Mutational analysis of a nanobody designed against FliN

The target was the flagellar motor switch protein FliN from Gammaproteobacteria.

Target sequence: MTQAQETVNEPTNPNANLATDADSEKMELILDIPVSVTVEIGRTKMTIRNLLQLNQGGIVALDRLAGDPLDVLVNGTLVAHGEVVVVNDKFGVRLTDIVSKAERIKRLR

Starting nanobody sequence: QVQLVETGGGLVQPGGSLRLSCTASGFTFSNRIMTWYRQAPGKQRELVAVIAPDGSSSNYTDSVRGRFTISRDNTKNMVYLQMNSLKPEDTAVYYCNVLFGDSWGQGTQVTVSS

All structures and binding effects described here were computed rather than measured.

The first mutant carried F100E in CDR3 (numbering is sequential along each chain). Binder F100 had rested against target K26, M27, I30, I105 and R109. For F100E, the model expected binding to rise above that of the starting design. The glutamate kept contact with target I105 and R109 and formed a salt bridge with K26, suggesting that this basic patch suited a negative charge better than an aromatic ring. The mutant became the reference, the best design so far, on which mutations were made and judged until a better one replaced it.

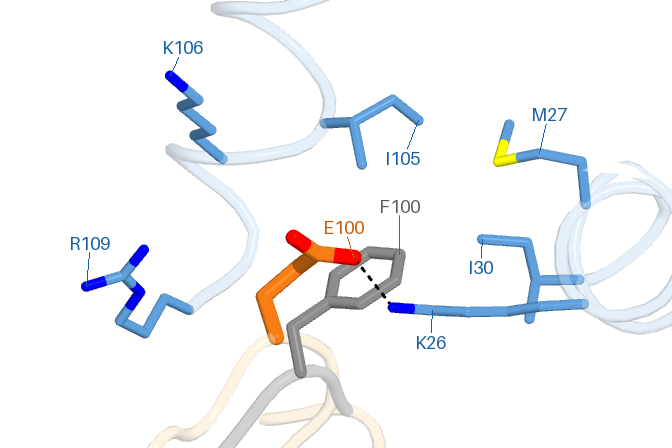
F100E with target K26, M27, I30, I105 and R109, showing the old side chain in gray, the new one in orange and target residues in blue. Each close-up shows one of several predicted models, with close polar atoms joined by dashes; the description keeps to bonds found in a majority of the models.

L99F enlarged a CDR3 leucine that touched target I30. Predicted affinity held about steady, and the mutation was not kept. The phenylalanine reached target K26, I105 and L108 as well as I30. The site apparently had room for a ring, although wider contact brought no clear benefit.

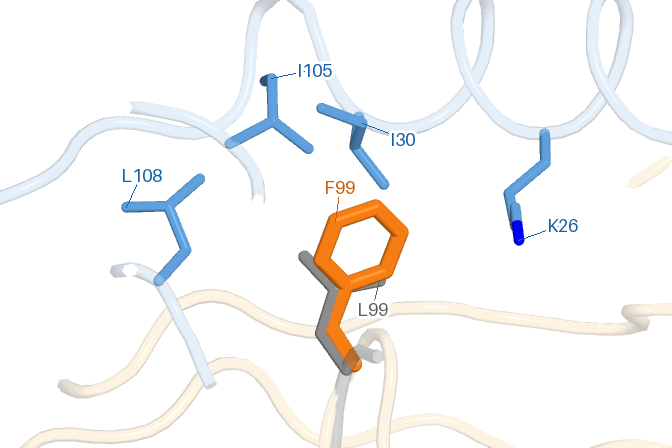
L99F beside target K26, I30, I105 and L108.

R32Y/S57H/N59Q/E100D altered all three CDRs. Binder R32 and N59 had hydrogen-bonded to the backbones of target R109 and L29, respectively, while S57 lay against target P34 and E100 paired with target K26. Given these mutations, the mutant was expected to fall far short of the reference in binding. It could not be placed reliably on FliN, so its contacts were unknown. The shorter aspartate may have reached the lysine less easily, but no mutation could be singled out.

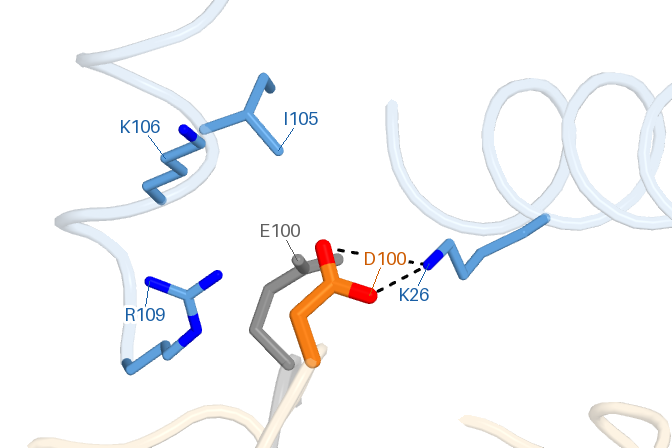
The E100D mutation with target K26, I105, K106 and R109.

R32Q/S58A/E100F/G101T replaced the binder arginine bonded to target R109 and the glutamate paired with target K26. It also changed S58, which grazed target I33, and G101, which had no consistent partner. The resulting complex was predicted to be much looser than that of the reference, and no dependable binding geometry emerged. Restoring F100 presumably gave up the earlier gain, though the other mutations may also have contributed.

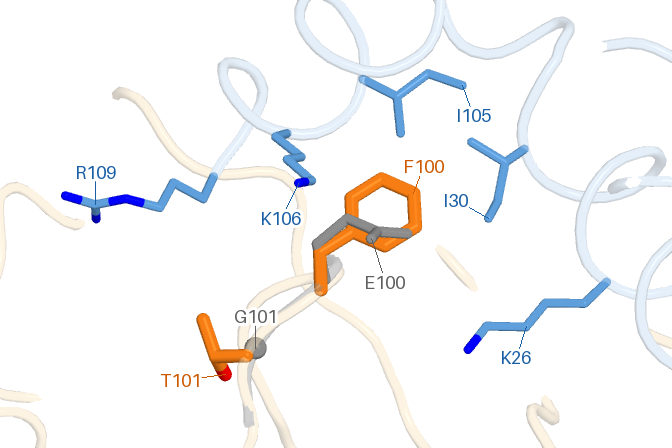
E100F and G101T with target K26, I30, I105 and R109.

In S57D/S58R/V98I/E100D, the original S57 contacted target P34 and E100 bridged to target K26, whereas S58 and V98 only brushed target I33 and R109, respectively. For this combination, the model expected binding to fall sharply. The mutant's position on the target was uncertain. E100D had now appeared in two unfavorable combinations, hinting that side-chain length mattered as well as charge, without isolating that effect.

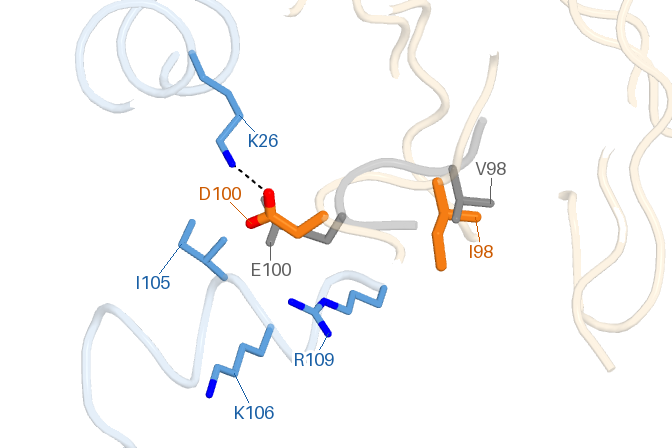
E100D and V98I with target K26, I105, K106 and R109.

R32S/I33T/L99I/D102G changed CDR1 and CDR3 together. Binder R32 had bonded to target R109, which binder D102 also grazed, and binder I33 and L99 lay against target I33 and I30, respectively. With the binder so modified, its computed affinity fell. T33 hydrogen-bonded to target N75 and made a backbone-to-backbone bond with target R109, while I99 still touched target I30 and bonded through its backbone to target K26. However, S32 scarcely reached target R109, G102 had no stable partner, and binder A52 lost its contact with target P34. The added hydrogen bonds probably did not repay these losses, since polar groups must give up bonds to water to form them.

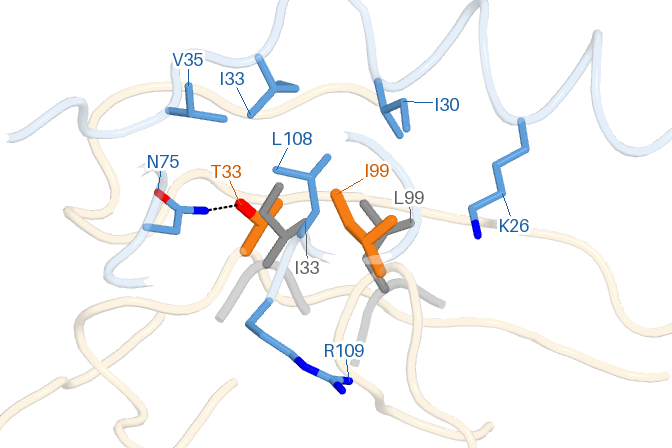
L99I and I33T with target K26, I30, I33, N75 and R109.

D102Y replaced a CDR3 aspartate that made only glancing contact with target R109. Given D102Y, the mutant was expected to bind less well than the reference. The tyrosine lay against that arginine, so closer contact was not enough. A likely explanation was that a nearby negative charge complemented the arginine better than a neutral ring did.

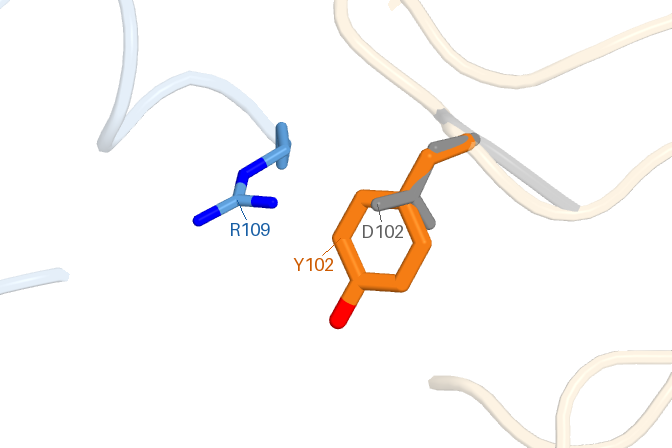
D102Y next to target R109.

A52F placed an aromatic ring at a CDR2 position where alanine had sat against target P34. The complex bearing A52F was predicted to be far looser than the reference complex. No trustworthy arrangement of the two proteins was obtained. The alanine methyl group probably filled the available space beside the proline, leaving too little for phenylalanine.

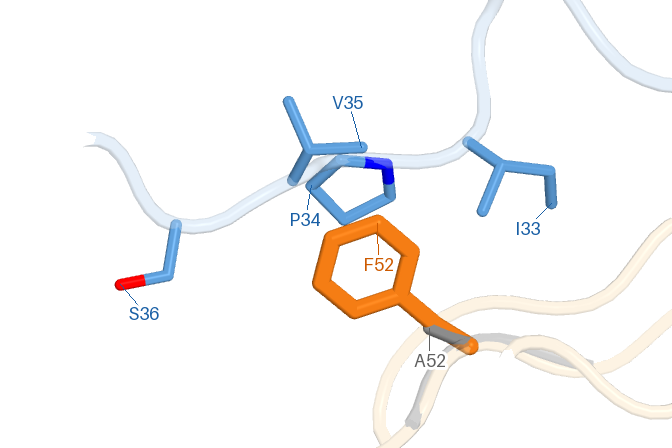
A52F laid onto the earlier design's pose, with target I33, P34, V35 and S36.

N59Q lengthened a CDR2 asparagine that both touched target L29 and hydrogen-bonded to its backbone. For N59Q, the model expected binding to fall. The glutamine contacted target L29 and I33, but the hydrogen bond was gone. Because both residues end in an amide, the extra methylene most likely carried that group out of bonding position.

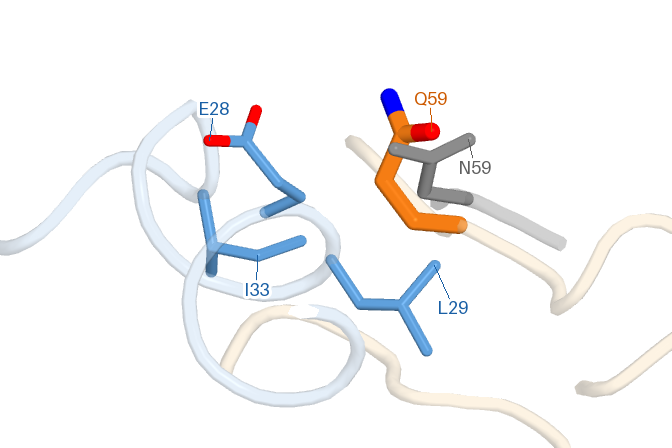
N59Q with target E28, L29 and I33.

R32Q on its own neutralized the CDR1 arginine that lay along target R109 and bonded to its backbone. With this mutation, predicted affinity for FliN declined. The glutamine preserved both interactions, and binder L99 even gained contact and a backbone hydrogen bond with target K26, so the contacts did not explain the result. One possibility was electrostatic: R109 ends the target sequence, and a positive side chain could complement a terminal carboxylate.

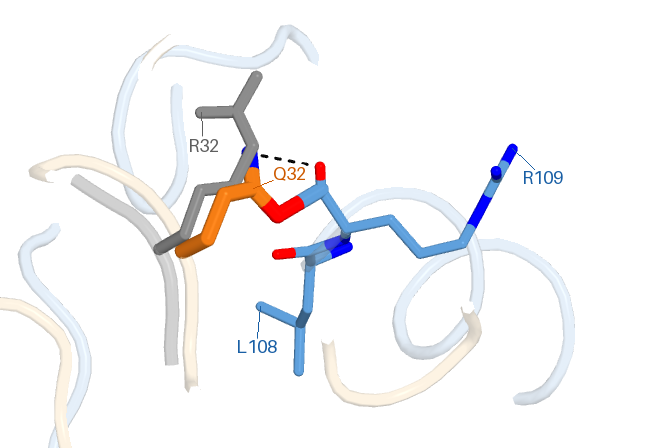
R32Q beside target L108 and R109.

N31H/V50L/L99I/D102P altered two hydrophobic binder residues, V50 against target L29 and I33 and L99 against target I30. The other two, N31 and D102, lightly touched target N75 and R109, respectively. Given this set, the mutant was expected to bind far more weakly than the reference. Its interface could not be modelled with confidence. Crowding at position 50 or a proline-constrained CDR3 were plausible causes, but could not be separated.

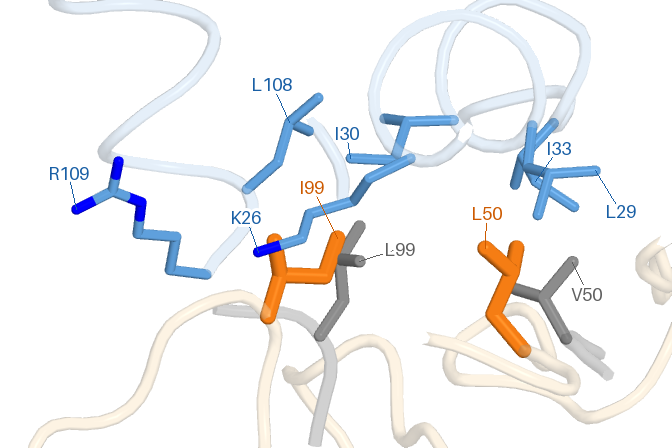
V50L and L99I with target K26, L29, I30, I33 and L108.

P53A removed a CDR2 proline that lay at the edge of contact with target P34 and N75. The complex bearing P53A was predicted to be tighter than that of the reference, which still carried F100E alone. The alanine merely brushed target N75, so no new contact accounted for the gain. Releasing the proline's backbone constraint may have let the loop settle more comfortably. F100E/P53A became the reference.

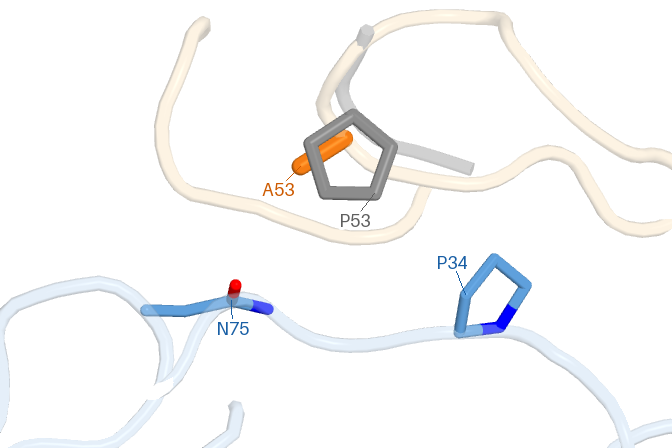
P53A near target P34 and N75.

G101V added a branched side chain at a CDR3 glycine that, in this reference, grazed target R109. For G101V, the model expected binding to weaken. The valine found no lasting partner, and although binder L99 gained a backbone hydrogen bond to target K26, binder E100 lost its salt bridge to that lysine. Glycine may have allowed a loop conformation that aimed the neighboring glutamate at its partner.

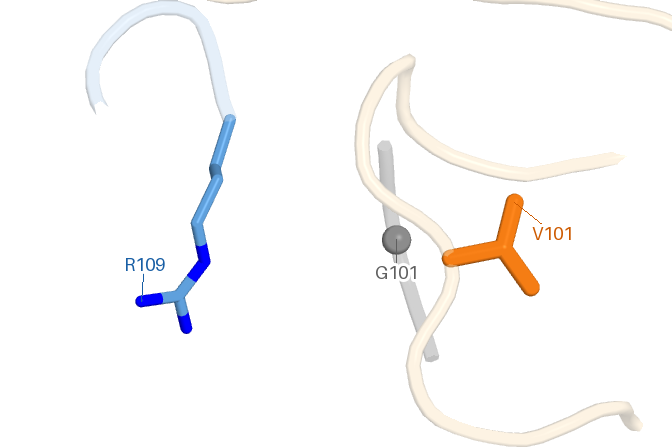
G101V with target R109.

I33D put a carboxylate in place of the CDR1 isoleucine that rested on target I33. With this change, the binder's computed affinity dropped steeply. The model found no convincing bound orientation. Pressing a charge against a nonpolar side chain costs hydration without supplying a partner, which probably made aspartate a poor match here.

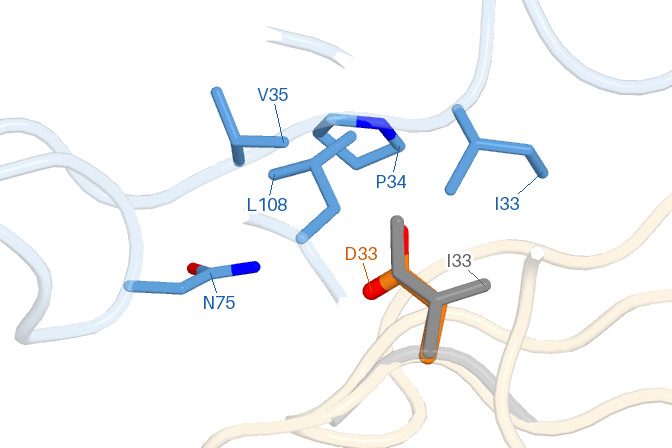
Binder I33D laid onto the earlier design's pose, with target I33, P34, V35, N75 and L108.

I33T/S57T/L99A/E100L changed binder I33 and S57, which met target I33 and P34, and L99, which now touched target I30 and L108. It also replaced E100, which paired with target K26, contacted I105 and bonded through its backbone to R109. Given these mutations, binding was expected to fall far short of the reference. The nanobody shifted on the target. T33 and T57 kept their predecessors' partners, but A99 only skimmed target I30 and R109. L100 retained the backbone bond and touched target M27 and I30, and binder L47 also reached target I30. The new hydrophobic contacts apparently could not offset the lost salt bridge and reduced bulk at position 99, although individual effects were unresolved.

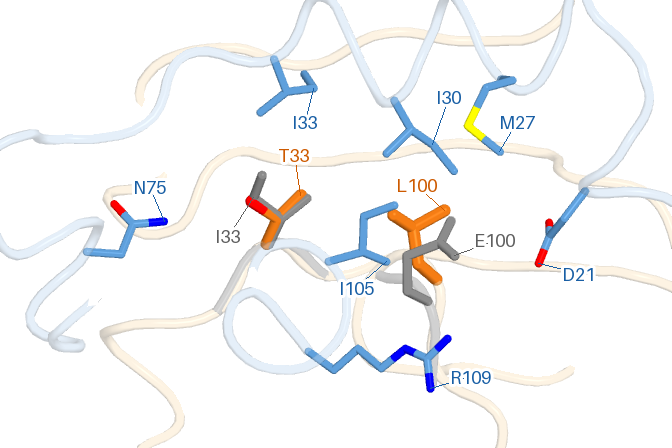
E100L and I33T, with the old binder laid onto the new pose, beside target M27, I30, I33, I105 and R109.

R32Y/S56A/N59V/L99F replaced binder R32 and N59, which bonded to the backbones of target R109 and L29. It also changed S56, marginally in contact with target P34, and L99, which lay against target I30 and L108. This complex was predicted to be much looser than the reference complex, and its geometry remained undetermined. Valine cannot make a side-chain hydrogen bond and tyrosine lacks a positive charge, so the single mutants at positions 59 and 32 made those sites the likeliest contributors.

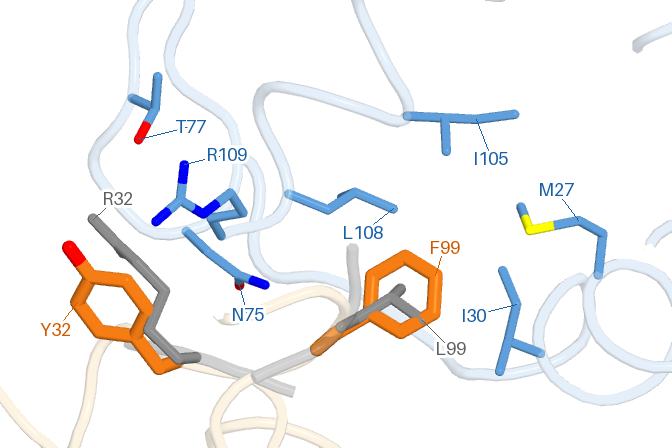
L99F and R32Y with target I30, N75, I105, L108 and R109.

R32K/I51T/S57G/L99F changed the binder arginine bonded to target R109, the serine against target P34 and the leucine against target I30 and L108, along with I51, which had no regular target contact. With the binder modified in this way, predicted affinity rose, and all four mutations were kept. K32 preserved the arginine's interactions, T51 grazed target I33, and G57 lightly touched target I33 and P34. F99 spanned target K26, I30, I105 and L108, while binder V50 gained contact with target L29 and binder E100 lost contact with target I105. Retained charge at position 32, fuller hydrophobic contact and an adjusted CDR2 may have acted together. No mutation could be credited individually, and L99F alone had earlier made little difference.

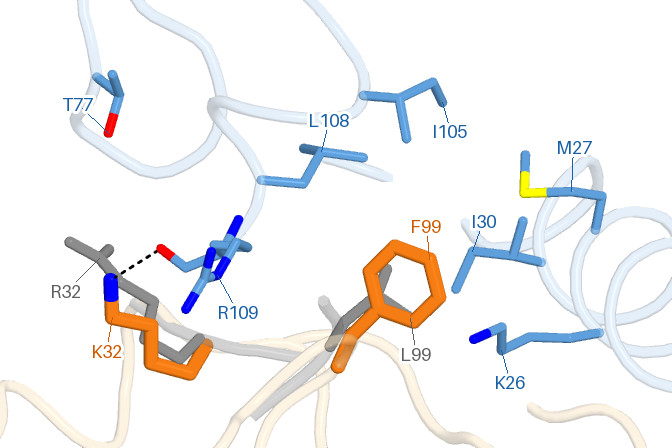
L99F and R32K with target K26, I30, I105, L108 and R109.

The best design overall was therefore R32K/I51T/P53A/S57G/L99F/F100E. It was predicted to bind far better than the starting nanobody, and its interface was modelled with moderate confidence.

Final nanobody sequence: QVQLVETGGGLVQPGGSLRLSCTASGFTFSNKIMTWYRQAPGKQRELVAVTAADGSGSNYTDSVRGRFTISRDNTKNMVYLQMNSLKPEDTAVYYCNVFEGDSWGQGTQVTVSS

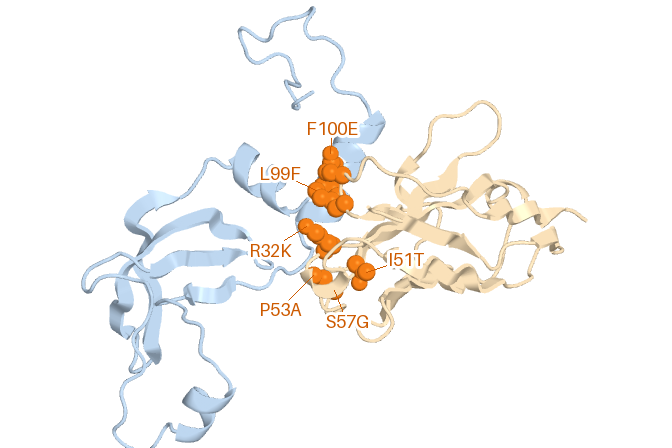
The whole final complex, with FliN in pale blue, the nanobody in pale orange and side chains that differ from the start as orange spheres.

Taken together, the predictions favored a hydrophobic center flanked by complementary charges. Binder I33, L47, V50 and F99 together covered target L29, I30, I33, I105 and L108, with either leucine or phenylalanine acceptable at position 99. Acidic side chains suited binder positions 100 and 102, where glutamate and aspartate formed salt bridges with target K26 and R109 in the final model. Hydrogen bonds to the target backbone were best served by a positive residue at position 32, for R109, and by asparagine at position 59, for L29. Binder N31 rested against target N75, and small residues were preferred at binder positions 52, 53 and 101. The predictions disfavored a negative charge at binder position 33, a bulky group facing target P34, a longer amide at 59, valine at 101 and loss of the charges at 32, 100 or 102, even when the replacement made additional contacts.